Designing a minibinder against NinB

The target was NinB, a bacterial protein, and the sequence used may represent just one domain of it. The site lay near the end of that chain, where two helical stretches and their adjoining loops presented an exposed phenylalanine among charged and polar side chains.

Target sequence: MQEFILHETNKSQFWSVLKEKISTGKRWRIEMSEYRAKRSIPQNSLSHMWYAEISKQLVATGRDYCTPEWVKRNLKKTFLGYREVEDTDLKTGEVETRWELKKTSELDTGDMHYYLQQVEEWCFSMGIELTIPENCEYRELQRRQNA

Starting binder: SQRDRDYDKARDIARAYLRGAYRHAAAEIKKGGITLEEILEIIDRHEAAFERELEEKFPDRQVVRNVKRYFHRVFNLFRKSLSDMFIRALLANQ

Backbone model:
């Protein structure tokens, strides 16, 4: 075995591998290091990659005003909408309510996944192609959803 | 993973059918005399062809089922977008 990823759940299996090696009568060198999977691209990072990709494709059609920031604002308006925010006048104690565009940083993992799915669906319907990196949280969540 | 690669292939296939559906519908709109109902029937035929290709290419039935469900939503968004475009074109010709 060239590599064994040791975990709490497979200790018995690891012990069996060691016993087999010992039974050969040979001396073995064992090297251990902390296992670190490649870093998965977070949902927020993917969203910014997508805003840039969408912007580039829209600009290529002659829509120079479709900057990545324009894309972000309009996708959030379309698929997240607004939330009610209370402001307090610290001099009077009066409370006012207003509407503020929702921030993706305030979404939990599930709500953010749903938002990204809606963005992908919209892109397909508009002929816009997105890149989905092999190692990103979006794929991990899709696998769980489709299991 | 194999499922990830299958989903990526399915995405490429879907793009091709959506592009073909758009070009077909746009050409008929340009000719004139087509109804919205007839345009939507064009989209239905392209979706059906897409689904047949999925069934032929992917042995993993779960992949086919999930992709069909996912892209049915996409085709519905496309129907809405195209319907809006058709209605705007009619109004512009007043």
């Amino acid at each position: 075995m060239q590599e064994f990823i040791l975990h709490e759940t497979n200790k018995s299996q690891f012990w069996s591998v060691l016993k087999e090696k010992i039974s050969t009568g040979k001396r073995w060198r064992i090297e251990m290091s902390e296992y670190r999977a490649k870093r998965s691209i977070p949902q927020n990072s993917l969203s910014h990659m997508w805003y840039a990709e969408i912007s580039k494709q829209l600009v290529a059609t002659g829509r120079d005003y479709c900057t990545p920031e324009w894309v972000k604002r309009n996708l959030k308006k379309t698929f997240l909408g607004y939330r009610e925010v209370e402001d307090t006048d610290l001099k009077t104690g009066e409370v006012e309510t207003r509407w503020e565009l929702k921030k993706t940083s305030e979404l939990d993992t599930g709500d953010m996944h749903y938002y990204l799915q809606q963005v992908e669906e919209w892109c397909f319907s508009m002929g816009i192609e997105l890149t989905i990196p092999e190692n990103c949280e979006y794929r991990e969540l899709q696998r769980r959803q489709n299991a | 993973s194999q499922r990830d690669r299958d989903y990526d292939k399915a995405r490429d296939i879907a793009r091709a059918y959506l592009r073909g559906a758009y070009r077909h519908a746009a050409a008929e709109i340009k000719k004139g005399g087509i109804t919205l109902e007839e345009i939507l029937e064009i989209i239905d035929r392209h979706e059906a062809a897409f689904e047949r290709e999925l069934e032929e290419k992917f042995p993993d039935r779960q992949v086919v089922r999930n992709v069909k469900r996912y892209f049915h939503r996409v085709f519905n968004l496309f129907r809405k977008s195209l319907s809006d475009m058709f209605i705007r074109a009619l109004l512009a010709n007043q």

The 94-residue binder faced the site with its first and third helices. Each candidate added one mutation to the running best and replaced it only if it ranked higher. All structures and outcomes here were computed, and none was measured in an experiment.

1. Y70H was flagged for a large predicted loss of affinity. In the starting design, Tyr70 on binder helix 3 hydrogen-bonded to target Glu120 and lay against Glu121 and Phe124. With histidine there, the binder could not be placed reliably on NinB. The smaller, more polar ring may have covered this patch too poorly.

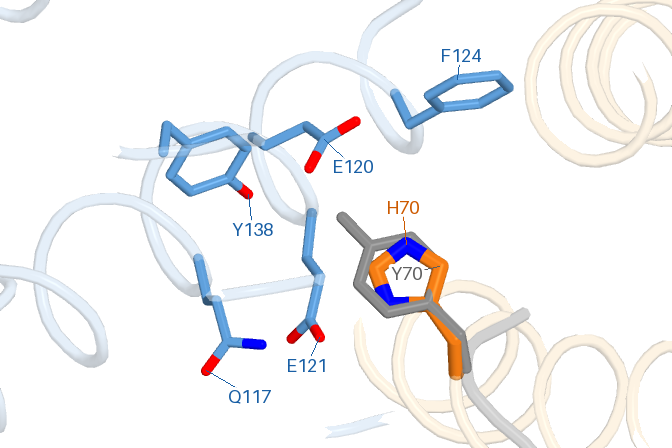
Y70H near target Glu120, Glu121 and Phe124, with the old side chain in gray, the new one in orange and target residues in blue. Dashes in these pictures mark polar contacts in a single prediction; some don't hold up in repeat predictions, and the text doesn't count them.

2. The R15N variant was predicted to bind far less avidly than the running best. Arg15 on binder helix 1 had rested against target Phe124 and Glu129, a pairing that suits a long side chain with a positive tip. Asparagine is short and neutral, and probably could not serve both neighbors, although the variant gave no dependable structure to check.

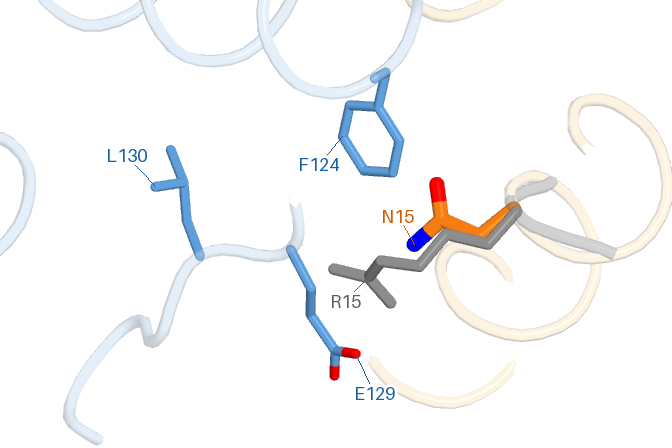
R15N laid onto the earlier design's pose, beside target Phe124, Glu129 and Leu130.

3. With N66Y, the binder was expected to be on par with the running best. Asn66 on helix 3 had touched target Asn146 and hydrogen-bonded to its backbone. Tyrosine bonded to target Gln117 and Gln142 instead and leaned on Gln142 and Asn146, while binder Asp4 and Tyr7 picked up packing contacts. The gains may only have offset the lost backbone bond, and Asn66 stayed.

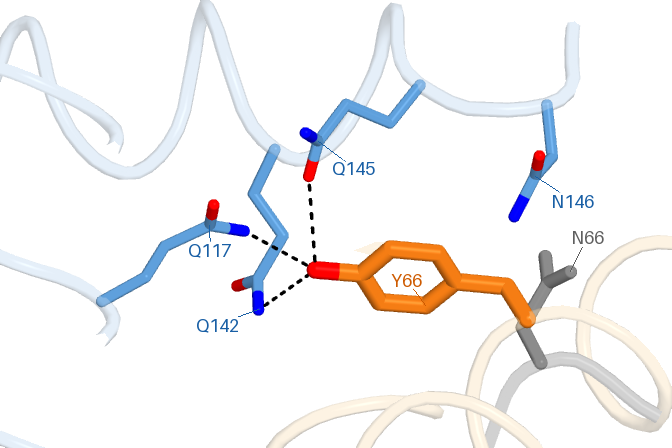
N66Y among target Gln117, Gln142, Gln145 and Asn146.

4. For Q62E, the prediction was a loss of affinity. Gln62 on binder helix 3 had hydrogen-bonded to the backbone of target Asn146, whereas glutamate found no lasting partner. Glutamate lacks the amide's hydrogen-bond donor, but its negative charge may have been the greater problem so close to the end of the target chain.

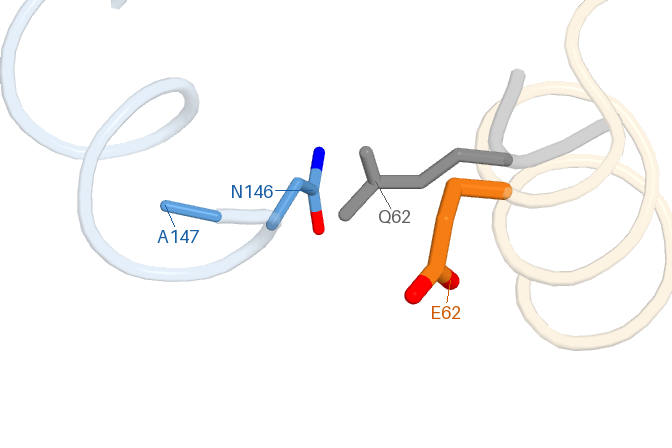
Q62E next to target Asn146 and Ala147.

5. The L18I variant was modelled as binding less avidly than the running best. Leu18 on binder helix 1 had sat against target Phe124, and isoleucine only grazed that ring. The two side chains are the same size, but isoleucine branches nearer the backbone, which probably drew its bulk away from the target.

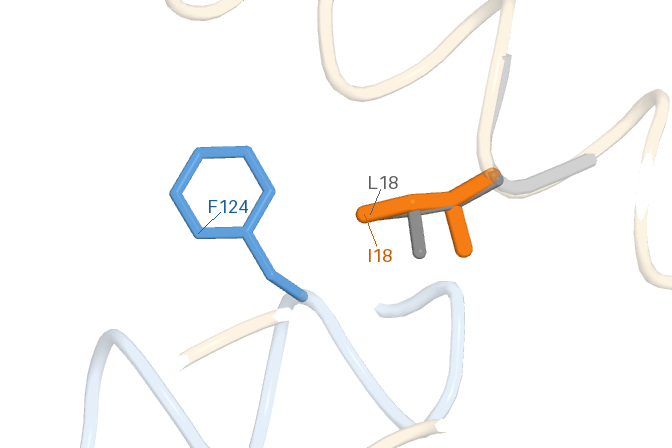
L18I facing target Phe124.

6. Placing R15Y in the binder gave a far poorer predicted partner for NinB. Arginine's contacts with target Phe124 and Glu129 gave way to a complex too uncertain to interpret. Tyrosine could in principle pair with a phenylalanine, so the result suggested that a ring was no substitute for arginine's flexible reach and positive charge.

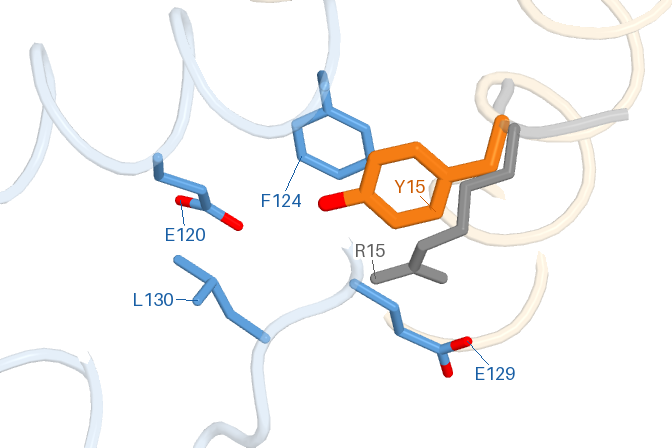
R15Y overlaid on the earlier design's pose, with target Glu120, Phe124, Glu129 and Leu130.

7. F78I was flagged for a predicted gain in affinity. Phe78 on binder helix 3 had only brushed target Ser125. Isoleucine packed against that serine, and binder Val74 and Leu77 now reached it too. Removing the bulky ring may have let this part of the helix settle closer. The variant became the running best.

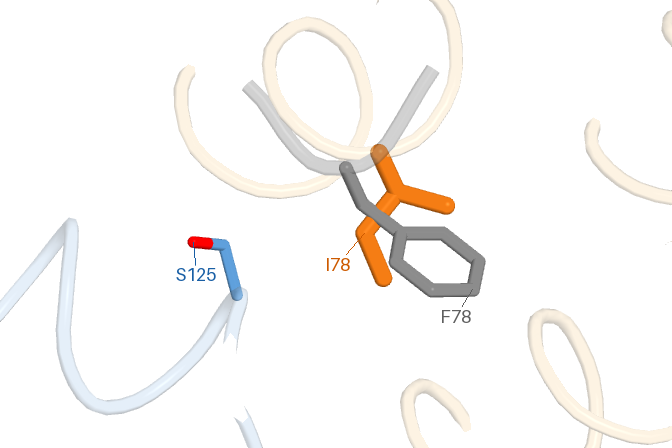
F78I beside target Ser125.

8. The Q62H variant was expected to bind about as well as the running best, and was not kept. Like glutamate before it, histidine gave up the hydrogen bond from helix 3 to the backbone of target Asn146 and formed nothing stable in its place. That bond therefore seemed dispensable, leaving charge as the likelier reason for glutamate's penalty.

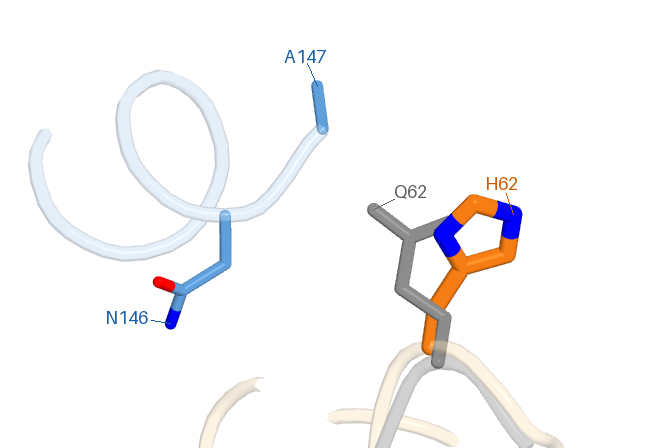
Q62H near target Asn146 and Ala147.

9. F71L made the design a far poorer binder in the prediction. Phe71 on helix 3 had packed against target Phe124, ring to ring, and with leucine no trustworthy binding arrangement emerged. Leucine is also hydrophobic, so the size or flat aromatic shape of phenylalanine was probably what counted.

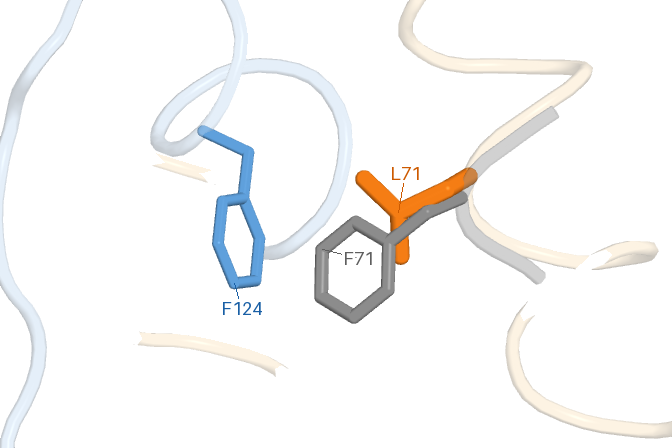
F71L opposite target Phe124.

10. For Y70W, the computed result was a gain in affinity. Tyrosine on binder helix 3 had hydrogen-bonded to target Glu120 and packed against Glu121 and Phe124. Tryptophan lay across all of them and moved the hydrogen bond to Glu121. Together with the histidine result, this suggested a preference for a broad ring. Y70W joined F78I in the running best.

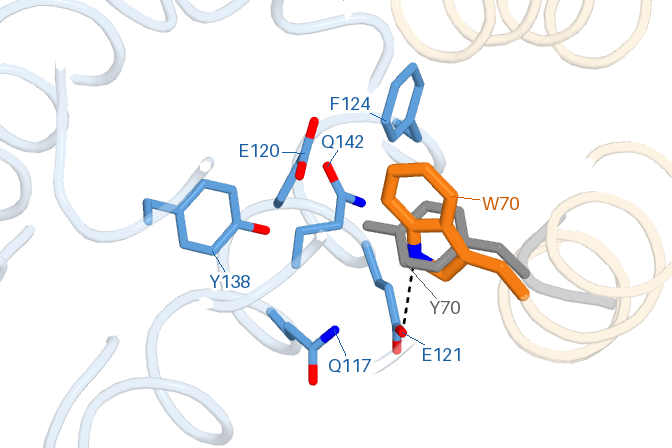
Y70W with nearby target residues, including Glu120, Glu121 and Phe124.

11. The L77Y variant was predicted to hold the target less tightly than the running best. Leucine and tyrosine at this helix 3 position both rested on target Glu121 and Ser125, so the larger side chain gained no new partner. The contacts did not explain the drop.

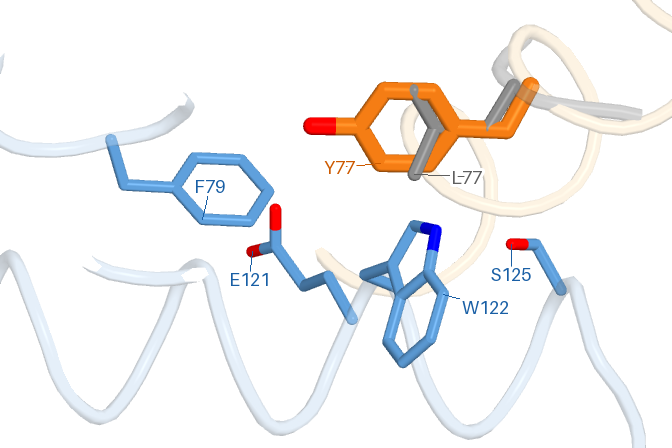
L77Y near target Phe79, Glu121, Trp122 and Ser125.

12. With R15S, the binder was expected to be far weaker than the running best. By now, Arg15 on helix 1 formed a salt bridge with target Glu129 as well as packing against it and Phe124. Serine scarcely reached Phe124, and the binder shifted position. Binder Asp12 no longer sat near the like charge of Glu129, but any relief was apparently too small to make up for losing arginine.

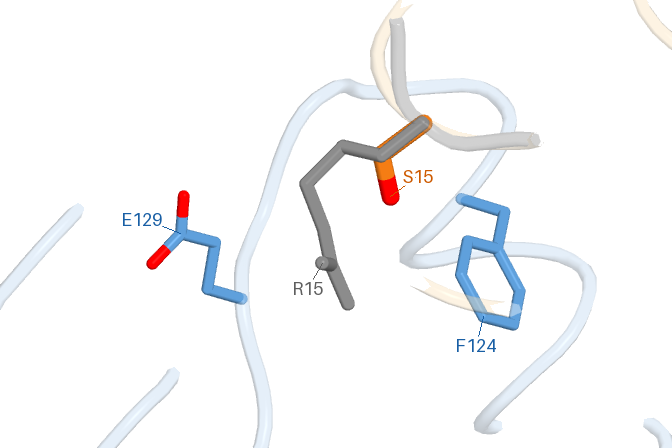
R15S beside target Phe124 and Glu129.

13. R15E was flagged for a steep fall in predicted affinity. The mutation replaced helix 1's positive partner for target Glu129 with a shorter, negative side chain, and the binder's placement became uncertain. Repulsion was plausible, but neutral replacements had also fared badly, so losing arginine's hold on Glu129 and Phe124 may have been enough.

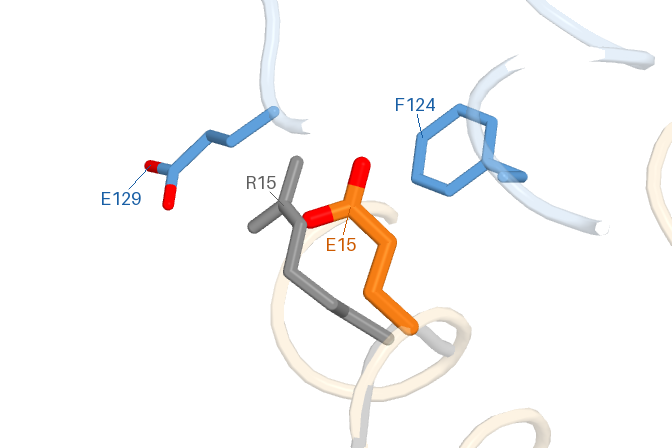
R15E laid onto the earlier design's pose, near target Phe124 and Glu129.

14. The R73V variant was computed to bind far less avidly than the running best. Arg73 on binder helix 3 had formed a salt bridge with target Glu121, which a short, uncharged valine cannot do, and no convincing complex was found. The missing charge pair was the simplest explanation, though valine's poor fit in helices may have contributed.

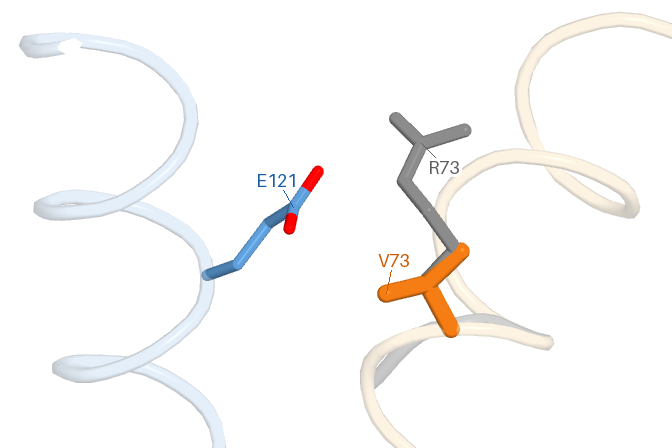
R73V overlaid on the earlier design's pose, with target Glu121.

15. F71E left the binder far poorer in predicted affinity. On helix 3, the packing of Phe71 against target Phe124 disappeared, and glutamate made no persistent contact. Binder Ala14 now met Phe124, but binder Arg11 lost its contacts with target Ile132 and Gln142. As with leucine, the result pointed to a need for the aromatic ring.

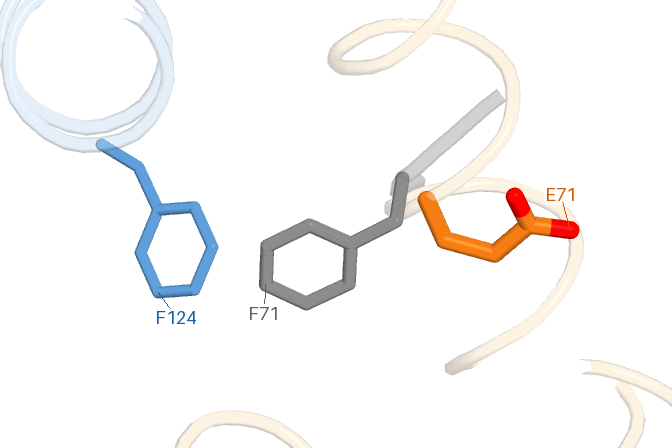
F71E facing target Phe124.

16. For D4P, the prediction was a gain in affinity. Asp4, near the start of binder helix 1, had packed against target Arg143 and formed a salt bridge with it. Proline hardly touched that arginine, but the binder shifted, bringing its Tyr7 against target Gln142 and Arg143 and its Asp8 against Arg143. Binder Asp8 lost its salt bridge to Arg139, and binder Arg11 let go of Glu120 and Phe124. Proline is often tolerated in a helix's first turn, and the benefit probably came from the overall repositioning. D4P was carried forward.

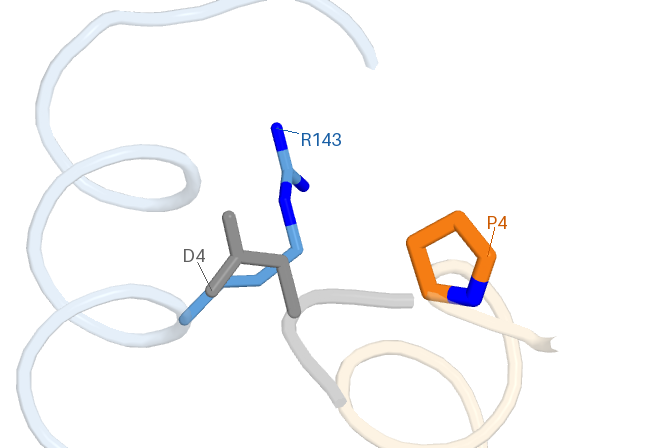
D4P beside target Arg143, with the old binder laid onto the new pose.

17. The R11L variant was expected to bind less avidly than the running best. Leucine on helix 1 packed against target Gln142, as arginine had. Nearby, binder Tyr7 lost its packing on target Gln142 and Arg143 and gained a hydrogen bond to the backbone of Asn146. The cost may thus have arisen indirectly, through this neighbor.

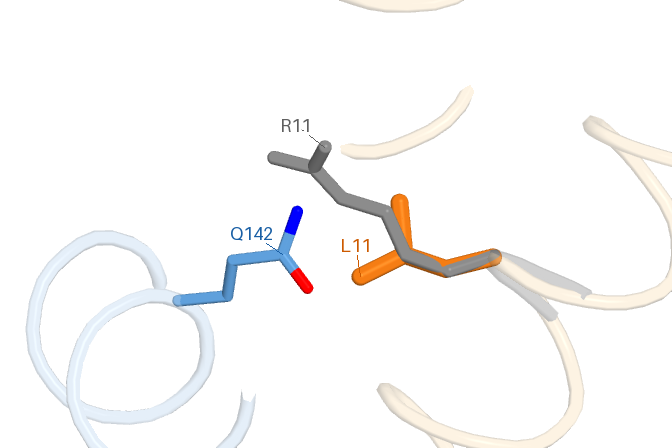
R11L next to target Gln142.

18. With R11Y, predicted binding was on par with the running best. Tyrosine on helix 1 preserved arginine's contact with target Gln142 and added a hydrogen bond to Asn146. Binder Tyr7 again lost Gln142 but this time kept Arg143. The gain and loss may have balanced, and Arg11 stayed.

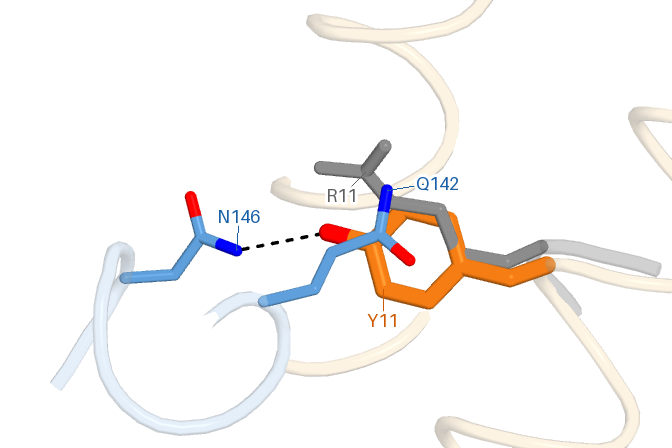
R11Y near target Gln142 and Asn146.

The best design overall was candidate 16, which combined F78I, Y70W and D4P. It ranked far above the start, and its interface was predicted with confidence.

Final binder: SQRPRDYDKARDIARAYLRGAYRHAAAEIKKGGITLEEILEIIDRHEAAFERELEEKFPDRQVVRNVKRWFHRVFNLIRKSLSDMFIRALLANQ

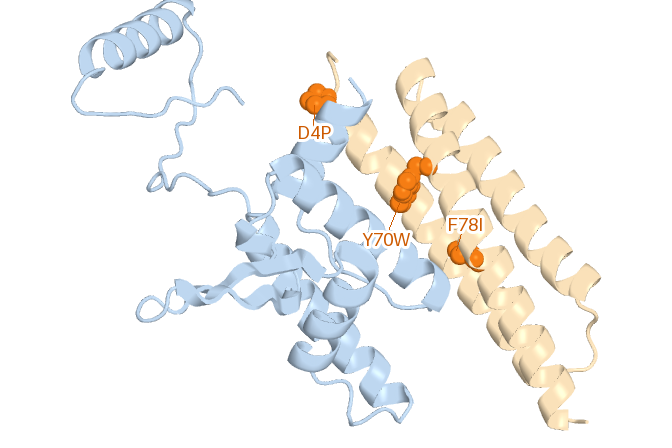
The whole final complex, with the target in pale blue, the binder in pale orange and the side chains changed by D4P, Y70W and F78I as orange spheres.

The predictions favored a binder that surrounded target Phe124 with well-fitted hydrophobic side chains. In the final model these included binder Leu18, Trp70, Val74 and Ile78, the last having moved from its earlier contact with target Ser125. Shape mattered: the preferred choices were a broad ring at binder position 70, leucine at 18 and 77, and the more compact isoleucine at 78. Phe71 was not a main contact in the final arrangement, but both earlier replacements were very costly.

Around that patch, the predictions favored long, positive side chains facing the target's glutamates. Binder Arg73 paired with Glu121, while Arg15, which tolerated none of the substitutions tried, ended up pairing with Glu120 and lying against Phe124 and Ile132. Binder Arg19 took over Glu129, and binder Asp8 and Asp12 paired with target Arg143 and Arg139, though those binder positions were never varied.

The edge facing the end of the target chain allowed more freedom. Proline was favored at binder position 4, and tyrosine at 11 or 66 and histidine at 62 made little difference. The changes to avoid, by these predictions, were removing Arg15 or Arg73, shrinking or removing the rings at 70 and 71, and placing leucine at 11, isoleucine at 18, glutamate at 62 or tyrosine at 77.